Mutating a nanobody against the Campylobacter ribonuclease P protein

The target was the protein component of Campylobacter ribonuclease P: MSSLKEFSSINSQKEFNRIYKQNQKWFNKACVVYYDKKQSKTYAVIASKKVGCAVYRNKARRLIKAIFLRLYEQLESGEYVFIIKKELFELSFCELEKNIKWSLKKLGAIKEDKIEKTSNNIN

The starting nanobody, numbered sequentially rather than by an antibody scheme, was: EVQLVESGGGLVQPGGSLTLSCAASGFTDSIDVMAWYRQAPGKKRELVAFIESDGSTYYMDSVKGRFTISRDNAKNSVYLQMNSLRAEDTAVYYCAALGKRLPPLSWGQGTLVTVSS

Backbone model:
Amino acid sequence: MSSLKEFSSINSQKEFNRIYKQNQKWFNKACVVYYDKKQSKTYAVIASKKVGCAVYRNKARRLIKAIFLRLYEQLESGEYVFIIKKELFELSFCELEKNIKWSLKKLGAIKEDKIEKTSNNIN
Amino acid sequence: EVQLVESGGGLVQPGGSLTLSCAASGFTDSIDVMAWYRQAPGKKRELVAFIESDGSTYYMDSVKGRFTISRDNAKNSVYLQMNSLRAEDTAVYYCAALGKRLPPLSWGQGTLVTVSS
């Protein structure tokens, strides 16, 4: 279900305030990323008409889906919402992926690499 | 329970072709995305291609023009036609599927593709 699209289009200041208190978000050049820790792993990509025509909106959705799927094994369980900005199209795929991964890391949505931390214990 | 079964891997000469197949079963919801990933020795598993239920596709840059992904929605099956194979395509190939709500991305056991002289 794309209920998170409805979520982002909420017209109530009360709902906006509740969302800000309950969900963590991070801004980058291409999008706003929301993450809420839960047992399931789901995502939504929201592209308003401000992003462009339907062709451009579908292209943006597919690019974000590709990045989500490329990072999938590294992601914590939870709900992910990507709200697209028109500036997304100014980035190469590599730049877009780096921006999104950094935002997800800041949100605590990237799993830690537990094996590579064993050397920290010497002293 | 969701199950994914890959087949069609093998040993092939550089420049050769292979077709991989994957059948999915046990989904309680329609499958939104079917995908192929691969894992070369000593590397992380990487997305190769995916196809949405409406036929829209994505390919990683290194396989564009050489690989073709397709799906049969009635059989919940996905295929990967691999042409002009190169040594760097050597990997275990995994089929994956994602429903719209649940469950999370599910994996098969993989099928080995070896491209060698």

All the structures and outcomes here were predicted by a model, and none was measured.

Variant 1. Per the model, L98I and K100P, both in CDR3, probably raised affinity for the target. L98 had only grazed target Y43, L69 and Y72, whereas I98 settled against L69 in a shifted pose. K100 had lacked a consistent partner, and P100 just reached target T42. Better hydrophobic fit or a stiffer loop could have helped, but their effects were not separated. This variant became the parent sequence.

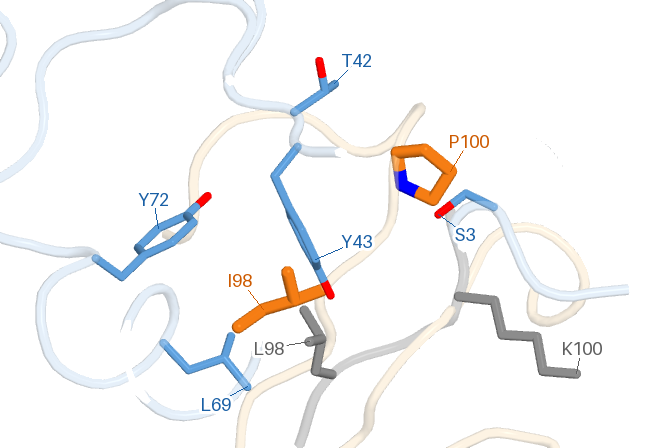
L98I and K100P, with old side chains in gray, new ones in orange, and target S3, T42, Y43, L69 and Y72 in blue. Only one of the repeated predictions is pictured each time, with dashes for its possible hydrogen bonds; the text goes by what most predictions agree on, which may be fewer bonds.

Variant 2. When F50I was introduced in CDR2, predicted binding became much looser than for the parent sequence. F50 had lain against R62, K65, A66 and L69 on a target helix, and with isoleucine the model could not place the nanobody reliably. Hydrophobicity alone was apparently insufficient, perhaps because a compact, branched side chain cannot cover the helix as a flat ring does. F50 was kept.

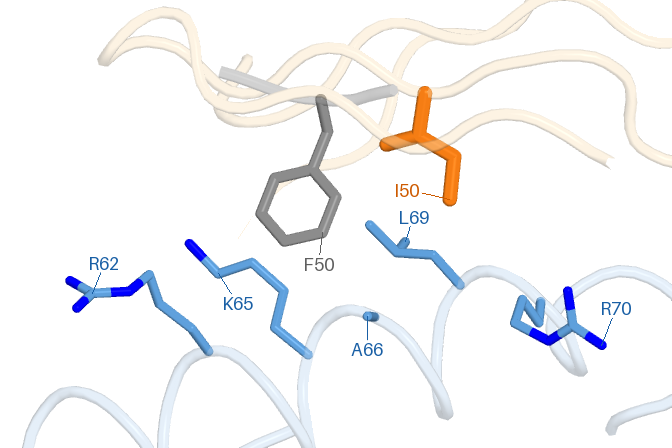
F50I with target R62, K65, A66, L69 and R70.

Variant 3. For F50D in CDR2 with L105M in CDR3, the affinity prediction was a steep decline from the parent sequence. No dependable pose emerged. F50 had covered the helix, while L105 had rested on target Y72 and made a backbone hydrogen bond to it. Putting a carboxylate against target A66 and L69 was plausibly costly, though this pair alone could not apportion the loss. Neither mutation was retained.

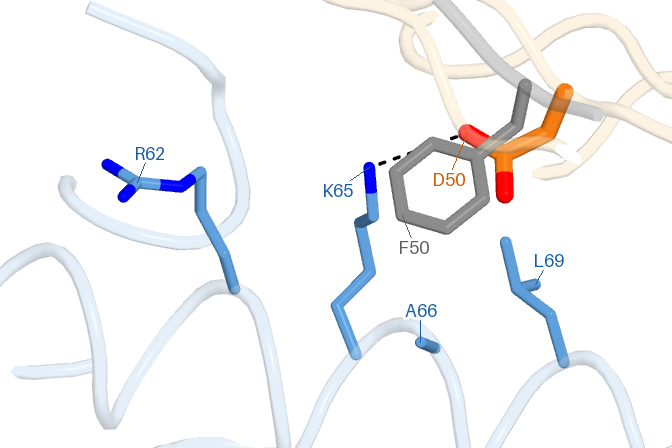
F50D with target R62, K65, A66 and L69.

Variant 4. The model indicated that E52Q in CDR2 and P104V in CDR3 probably lowered affinity sharply. E52 had formed salt bridges with target R62 and K65; neutral Q52 still lay against K65 but offered a hydrogen bond in their place. V104 lost the proline's glancing contacts, including those with target K41 and Y72. As the pose moved, binder Y58 gained a hydrogen bond to target R70 and binder W107 lost one to target E73. The missing charge was a likely contributor, and both mutations were dropped.

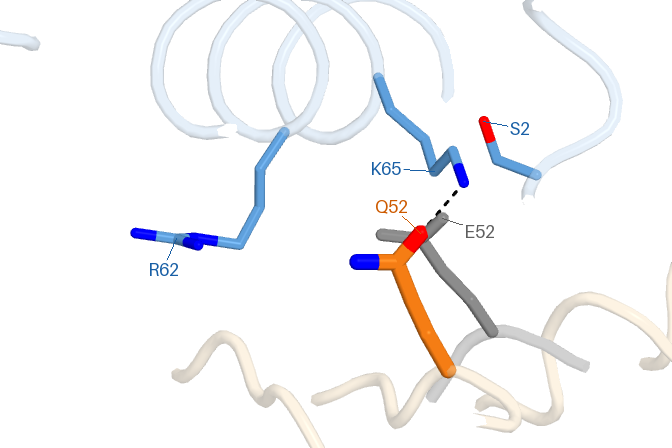
E52Q with target S2, R62 and K65.

Variant 5. With E52S alone, the model gave looser binding. Serine hydrogen-bonded to target K65 but could not replace the salt bridges. The nanobody shifted, its Y58 engaging target R70 while its F50 left R62 and its W107 lost the hydrogen bond to E73. This suggested that the basic patch preferred a real negative charge to a merely polar group, and E52 stayed.

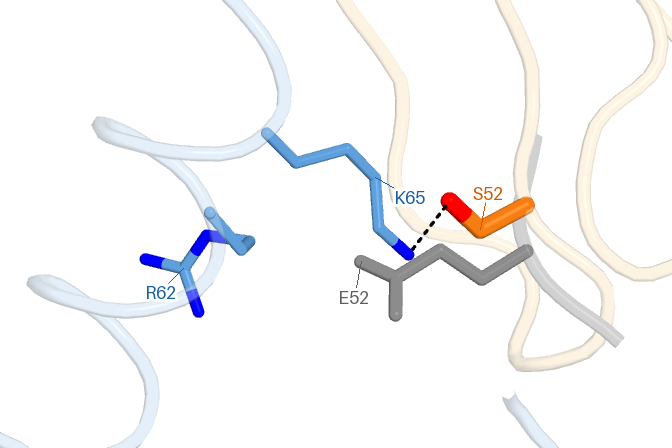
E52S with target R62 and K65.

Variant 6. Predicted affinity for D32S in CDR1 with L105Q in CDR3 fell below that of the parent sequence. D32 had made a salt bridge to target K65 and a hydrogen bond to Y43, whereas S32 held no lasting contact. Q105 preserved the backbone hydrogen bond to target Y72 but not the packing. In the altered pose, binder V33 also left target K65, and binder F50 and E52 lost their hold on R62. Either mutation could have contributed, and neither was kept.

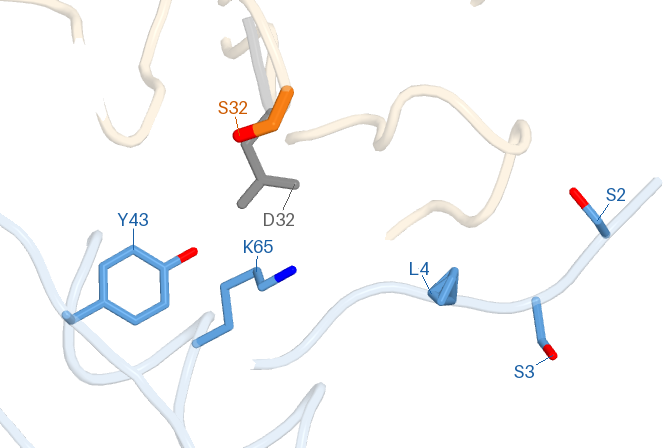
D32S with target S2, S3, L4, Y43 and K65.

Variant 7. According to the model, L105M by itself probably reduced affinity. Methionine still lay against target Y72, but the backbone hydrogen bond disappeared. So did the salt bridges from binder D32 to target K65 and binder E52 to target R62, along with F50's contact on R62. New packing by binder Y58 and M60 on target L63 and F93 evidently did not compensate. Leucine's shape may have helped seat the wider interface, and it remained.

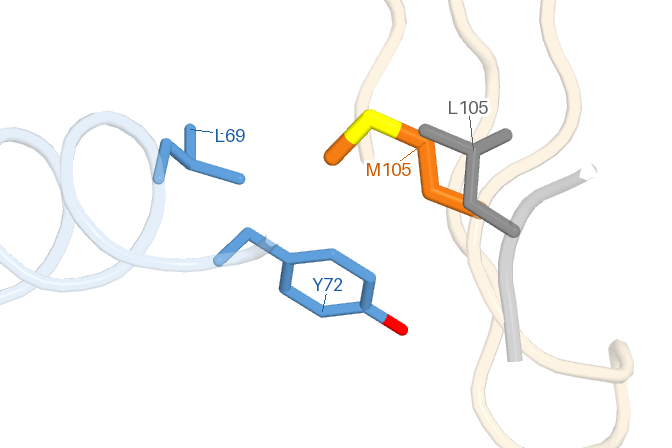
L105M with target L69 and Y72.

Variant 8. Introducing D32Q led to much weaker predicted binding. Glutamine, longer and uncharged, maintained neither the salt bridge to target K65 nor the hydrogen bond to Y43, and binder E52 lost its bridge to target R62 as well. As a single mutation, this argued that the short acidic side chain mattered in its own right. The parent sequence kept D32.

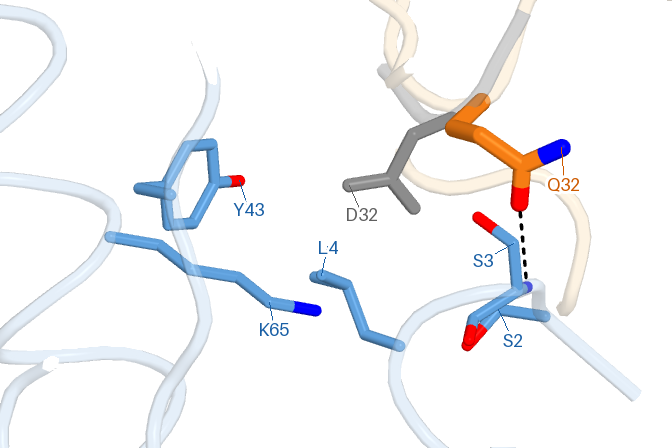
D32Q with target S2, S3, L4, Y43 and K65.

Variant 9. For E52W, computed affinity showed a large decline from the parent sequence. Tryptophan leaned on target R62 and K65 without pairing with their charges, and in the rearranged complex binder F50 lost contact with both, while V33 left K65. Binder D54 picked up a salt bridge to R62, and Y58 engaged target R70. The bulky ring seemed to cost both charge pairing and neighboring packing, and it was not adopted.

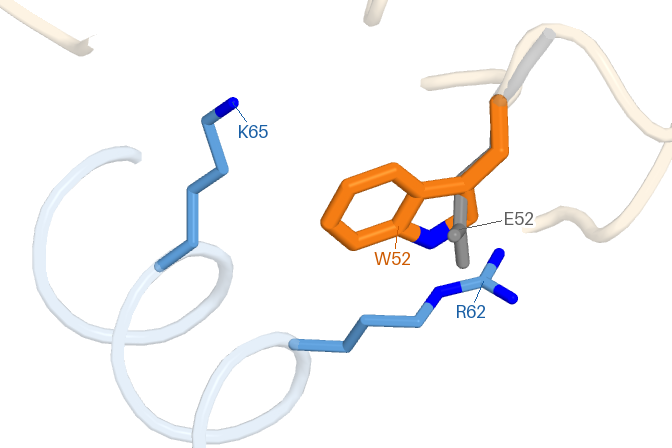
E52W with target R62 and K65, the old binder superimposed on the new pose.

Variant 10. Per the model, I98L with L102R, both in CDR3, probably weakened binding greatly. Restoring leucine at 98 exchanged packing on target L69 for a faint contact with Y43, and neither residue at 102 had a steady partner. The pose moved: binder L105 reached L69, E52 transferred its packing from target K65 to R62, and W107 lost its hydrogen bond to E73. The result fitted a preference for isoleucine, but adding arginine near a basic target could also have hurt. Both were discarded.

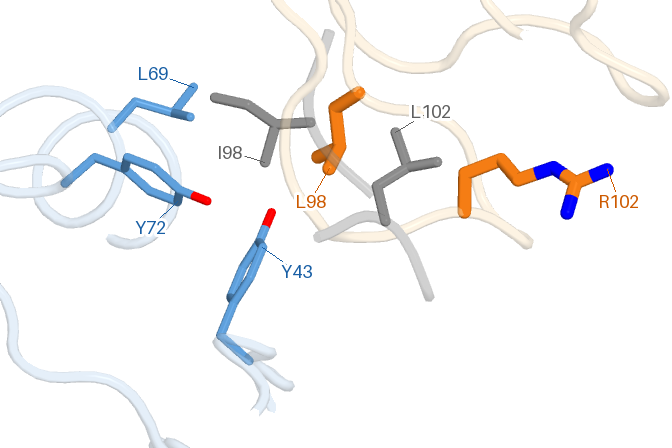
I98L and L102R with target Y43, L69 and Y72.

Variant 11. When P100N was introduced in CDR3, predicted binding held about steady. Proline had skimmed target T42, and after a change in pose asparagine skimmed S2 and S3 instead. Neither made a substantial contact, which may explain the tolerance, and proline's rigidity appeared dispensable. With no clear gain, the parent sequence retained P100.

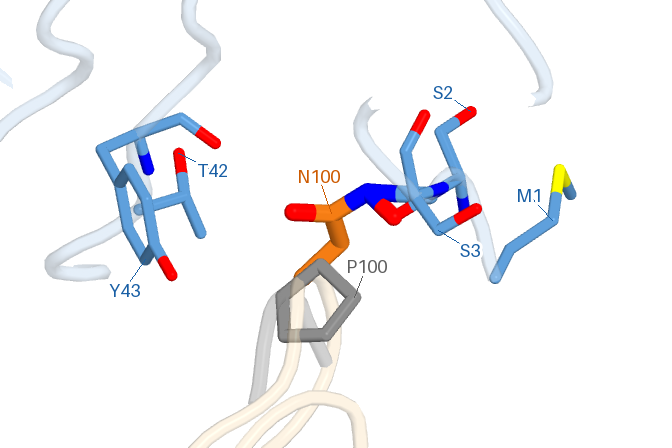
P100N with target M1, S2, S3, T42 and Y43.

Variant 12. The affinity prediction for S56D in CDR2 was a decline from the parent sequence. Serine had only brushed target R62, whereas aspartate formed a salt bridge with it, so the contacts did not explain the loss. Possibly the cost of desolvating another carboxylate outweighed its value to an arginine already paired with binder E52. S56 was kept.

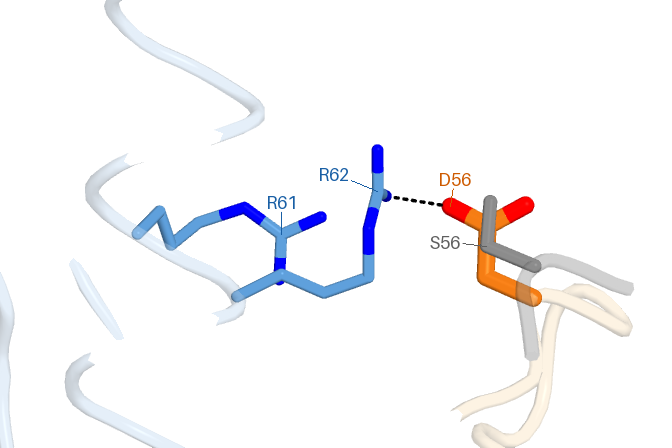
S56D with target R61 and R62.

Variant 13. In the model, S53K together with S56D, both in CDR2, probably lowered affinity. D56 again bridged to target R62, while K53 gave up the serine's marginal contact with target S2 and found no replacement. Since S56D had been unfavorable alone, the simplest reading was that balancing the loop's charge with lysine did not rescue it. The parent sequence was unchanged.

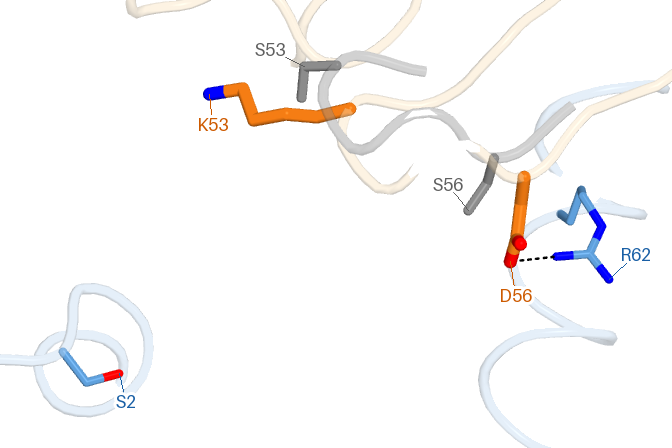
S53K and S56D with target S2 and R62.

Variant 14. With D32T and V33N in CDR1, modelled binding became far looser. The pair removed the carboxylate that had engaged target Y43 and K65, along with the valine that had rested against K65. The resulting complex was too uncertain to read new contacts from. Losing D32 may have been enough, given D32Q, so the effect of V33N remained unknown. Neither went forward.

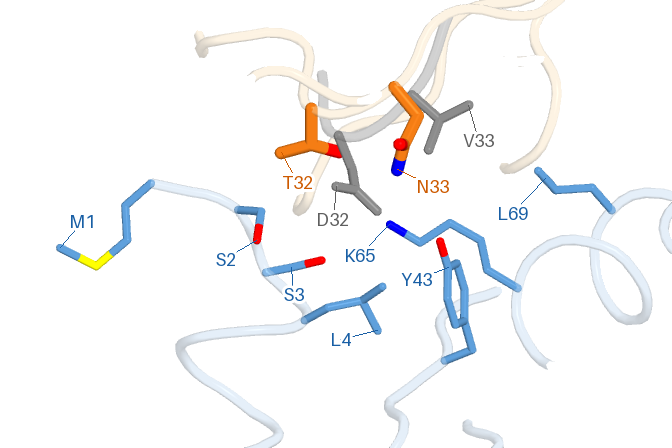
D32T and V33N, superimposed on the earlier design's pose, with target residues including S3, Y43, K65 and L69.

Variant 15. For P104S in CDR3, the affinity prediction was an improvement over the parent sequence. Serine, like proline, made only light contact with target K41 and Y72. However, the pose shifted and neighboring binder P103 formed a main-chain hydrogen bond with the backbone of K41, on a target strand. Removing the proline constraint may have let the loop meet that strand, apparently outweighing the loss of binder I98's packing on target L69 and W107's hydrogen bond to E73. This became the parent sequence.

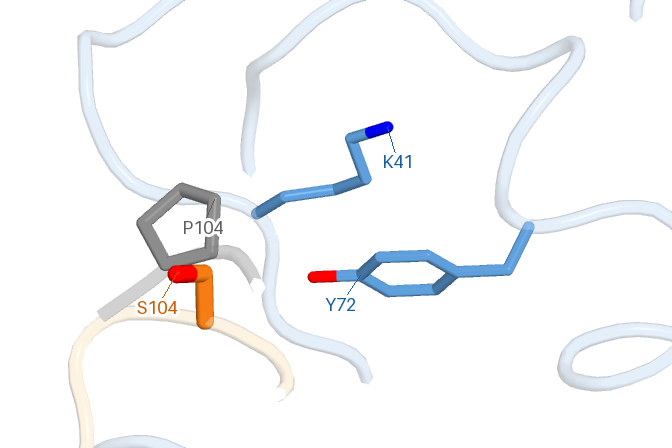
P104S with target K41 and Y72, the old binder superimposed on the new pose.

Variant 16. The model suggested that P100E and R101M in CDR3 probably cut affinity substantially from the new parent sequence. P100 had lightly touched target S3 and S8, while E100 and both residues at 101 had no persistent partner. The backbone bond between binder P103 and target K41 disappeared, pointing to an indirect effect on loop shape that could not be assigned to either mutation. Both were left behind.

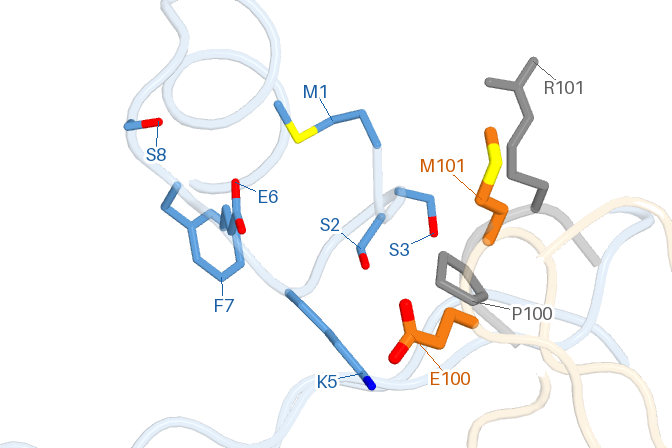
P100E and R101M with target residues including S3, K5, E6, F7 and S8.

Variant 17. Introducing F50Q in CDR2 and G99L in CDR3 gave far weaker predicted binding. The model found no convincing placement, as with the earlier replacements of F50. Glutamine removed the aromatic cover over target R62, K65, A66 and L69, a plausible cause. G99 had made no regular contact, but leucine could also have restricted the loop's backbone. Neither mutation was kept.

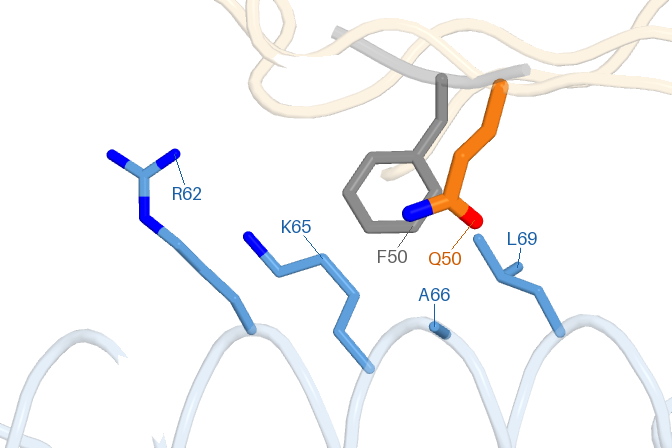
F50Q with target R62, K65, A66 and L69.

Variant 18. Computed affinity for L102Y in CDR3 fell far below that of the parent sequence. Leucine had only grazed target T42, and tyrosine found no stable contact. The pose changed and binder P103 lost its backbone bond to target K41, so the larger ring may have disturbed how the loop met the strand. L102 stayed.

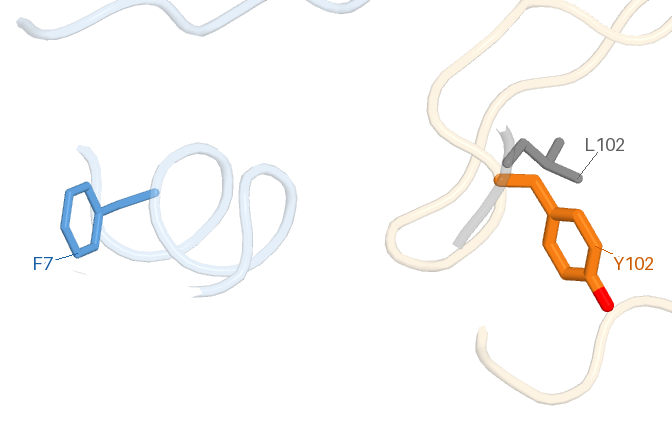
L102Y with target F7.

Variant 19. Per the model, P103D in CDR3 probably lowered affinity. The backbone bond to target K41 gave way to slight contacts with K41 and Y72. The nanobody repositioned, gaining packing through its Y58 and M60 but losing that of R45 on target E73, L47 on L69 and F50 on R62. Proline had perhaps held the backbone in a suitable geometry for the strand, and it was retained.

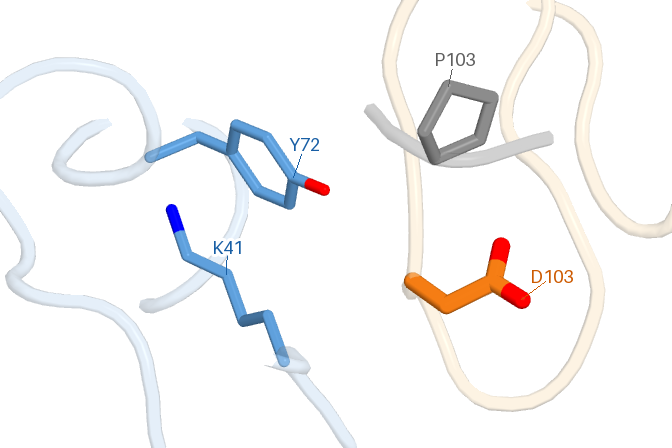
P103D with target K41 and Y72, the old binder superimposed on the new pose.

The best design overall was variant 15, carrying L98I, K100P and P104S. It had a confidently modelled interface and was predicted to bind far better than the starting nanobody. Its sequence was: EVQLVESGGGLVQPGGSLTLSCAASGFTDSIDVMAWYRQAPGKKRELVAFIESDGSTYYMDSVKGRFTISRDNAKNSVYLQMNSLRAEDTAVYYCAAIGPRLPSLSWGQGTLVTVSS

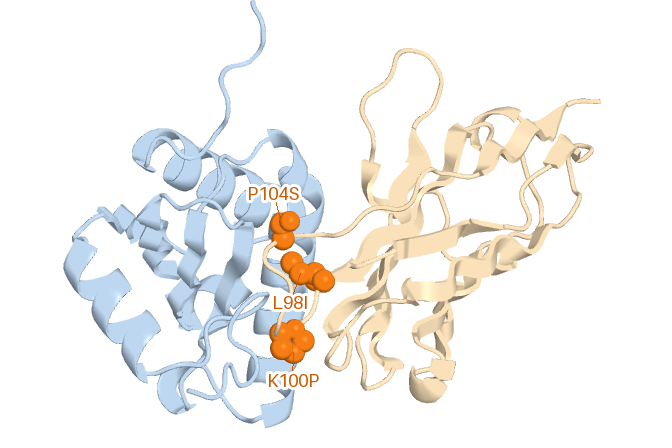
The final complex, with the target in pale blue, the binder in pale orange and side chains that differ from the start as orange spheres.

Taken together, the predictions favored a binder that covered the target's R62 to E73 helix with an aromatic center and acidic flanks. That meant phenylalanine at binder position 50, aspartate at 32 for target K65, and glutamate at 52 for R62 and K65. Leucine was preferred at 105, against target Y72. Binder Y37, R45, L47, Y58 and W107 completed the contact with this helix, although their alternatives were not tested. In CDR3, the favored arrangement put I98 against target Y43 and combined P103 with S104, allowing a backbone hydrogen bond to target K41.

The predictions argued against replacing the ring at 50, neutralizing either acid, or adding an acid at 56, where serine hydrogen-bonded to target R62 in the final design. They also urged caution at binder positions 100 to 103: asparagine was tolerated at 100 in an earlier parent sequence, but every variant that lost the backbone bond to target K41 was predicted to bind less well, even when the replaced side chains had hardly touched the target.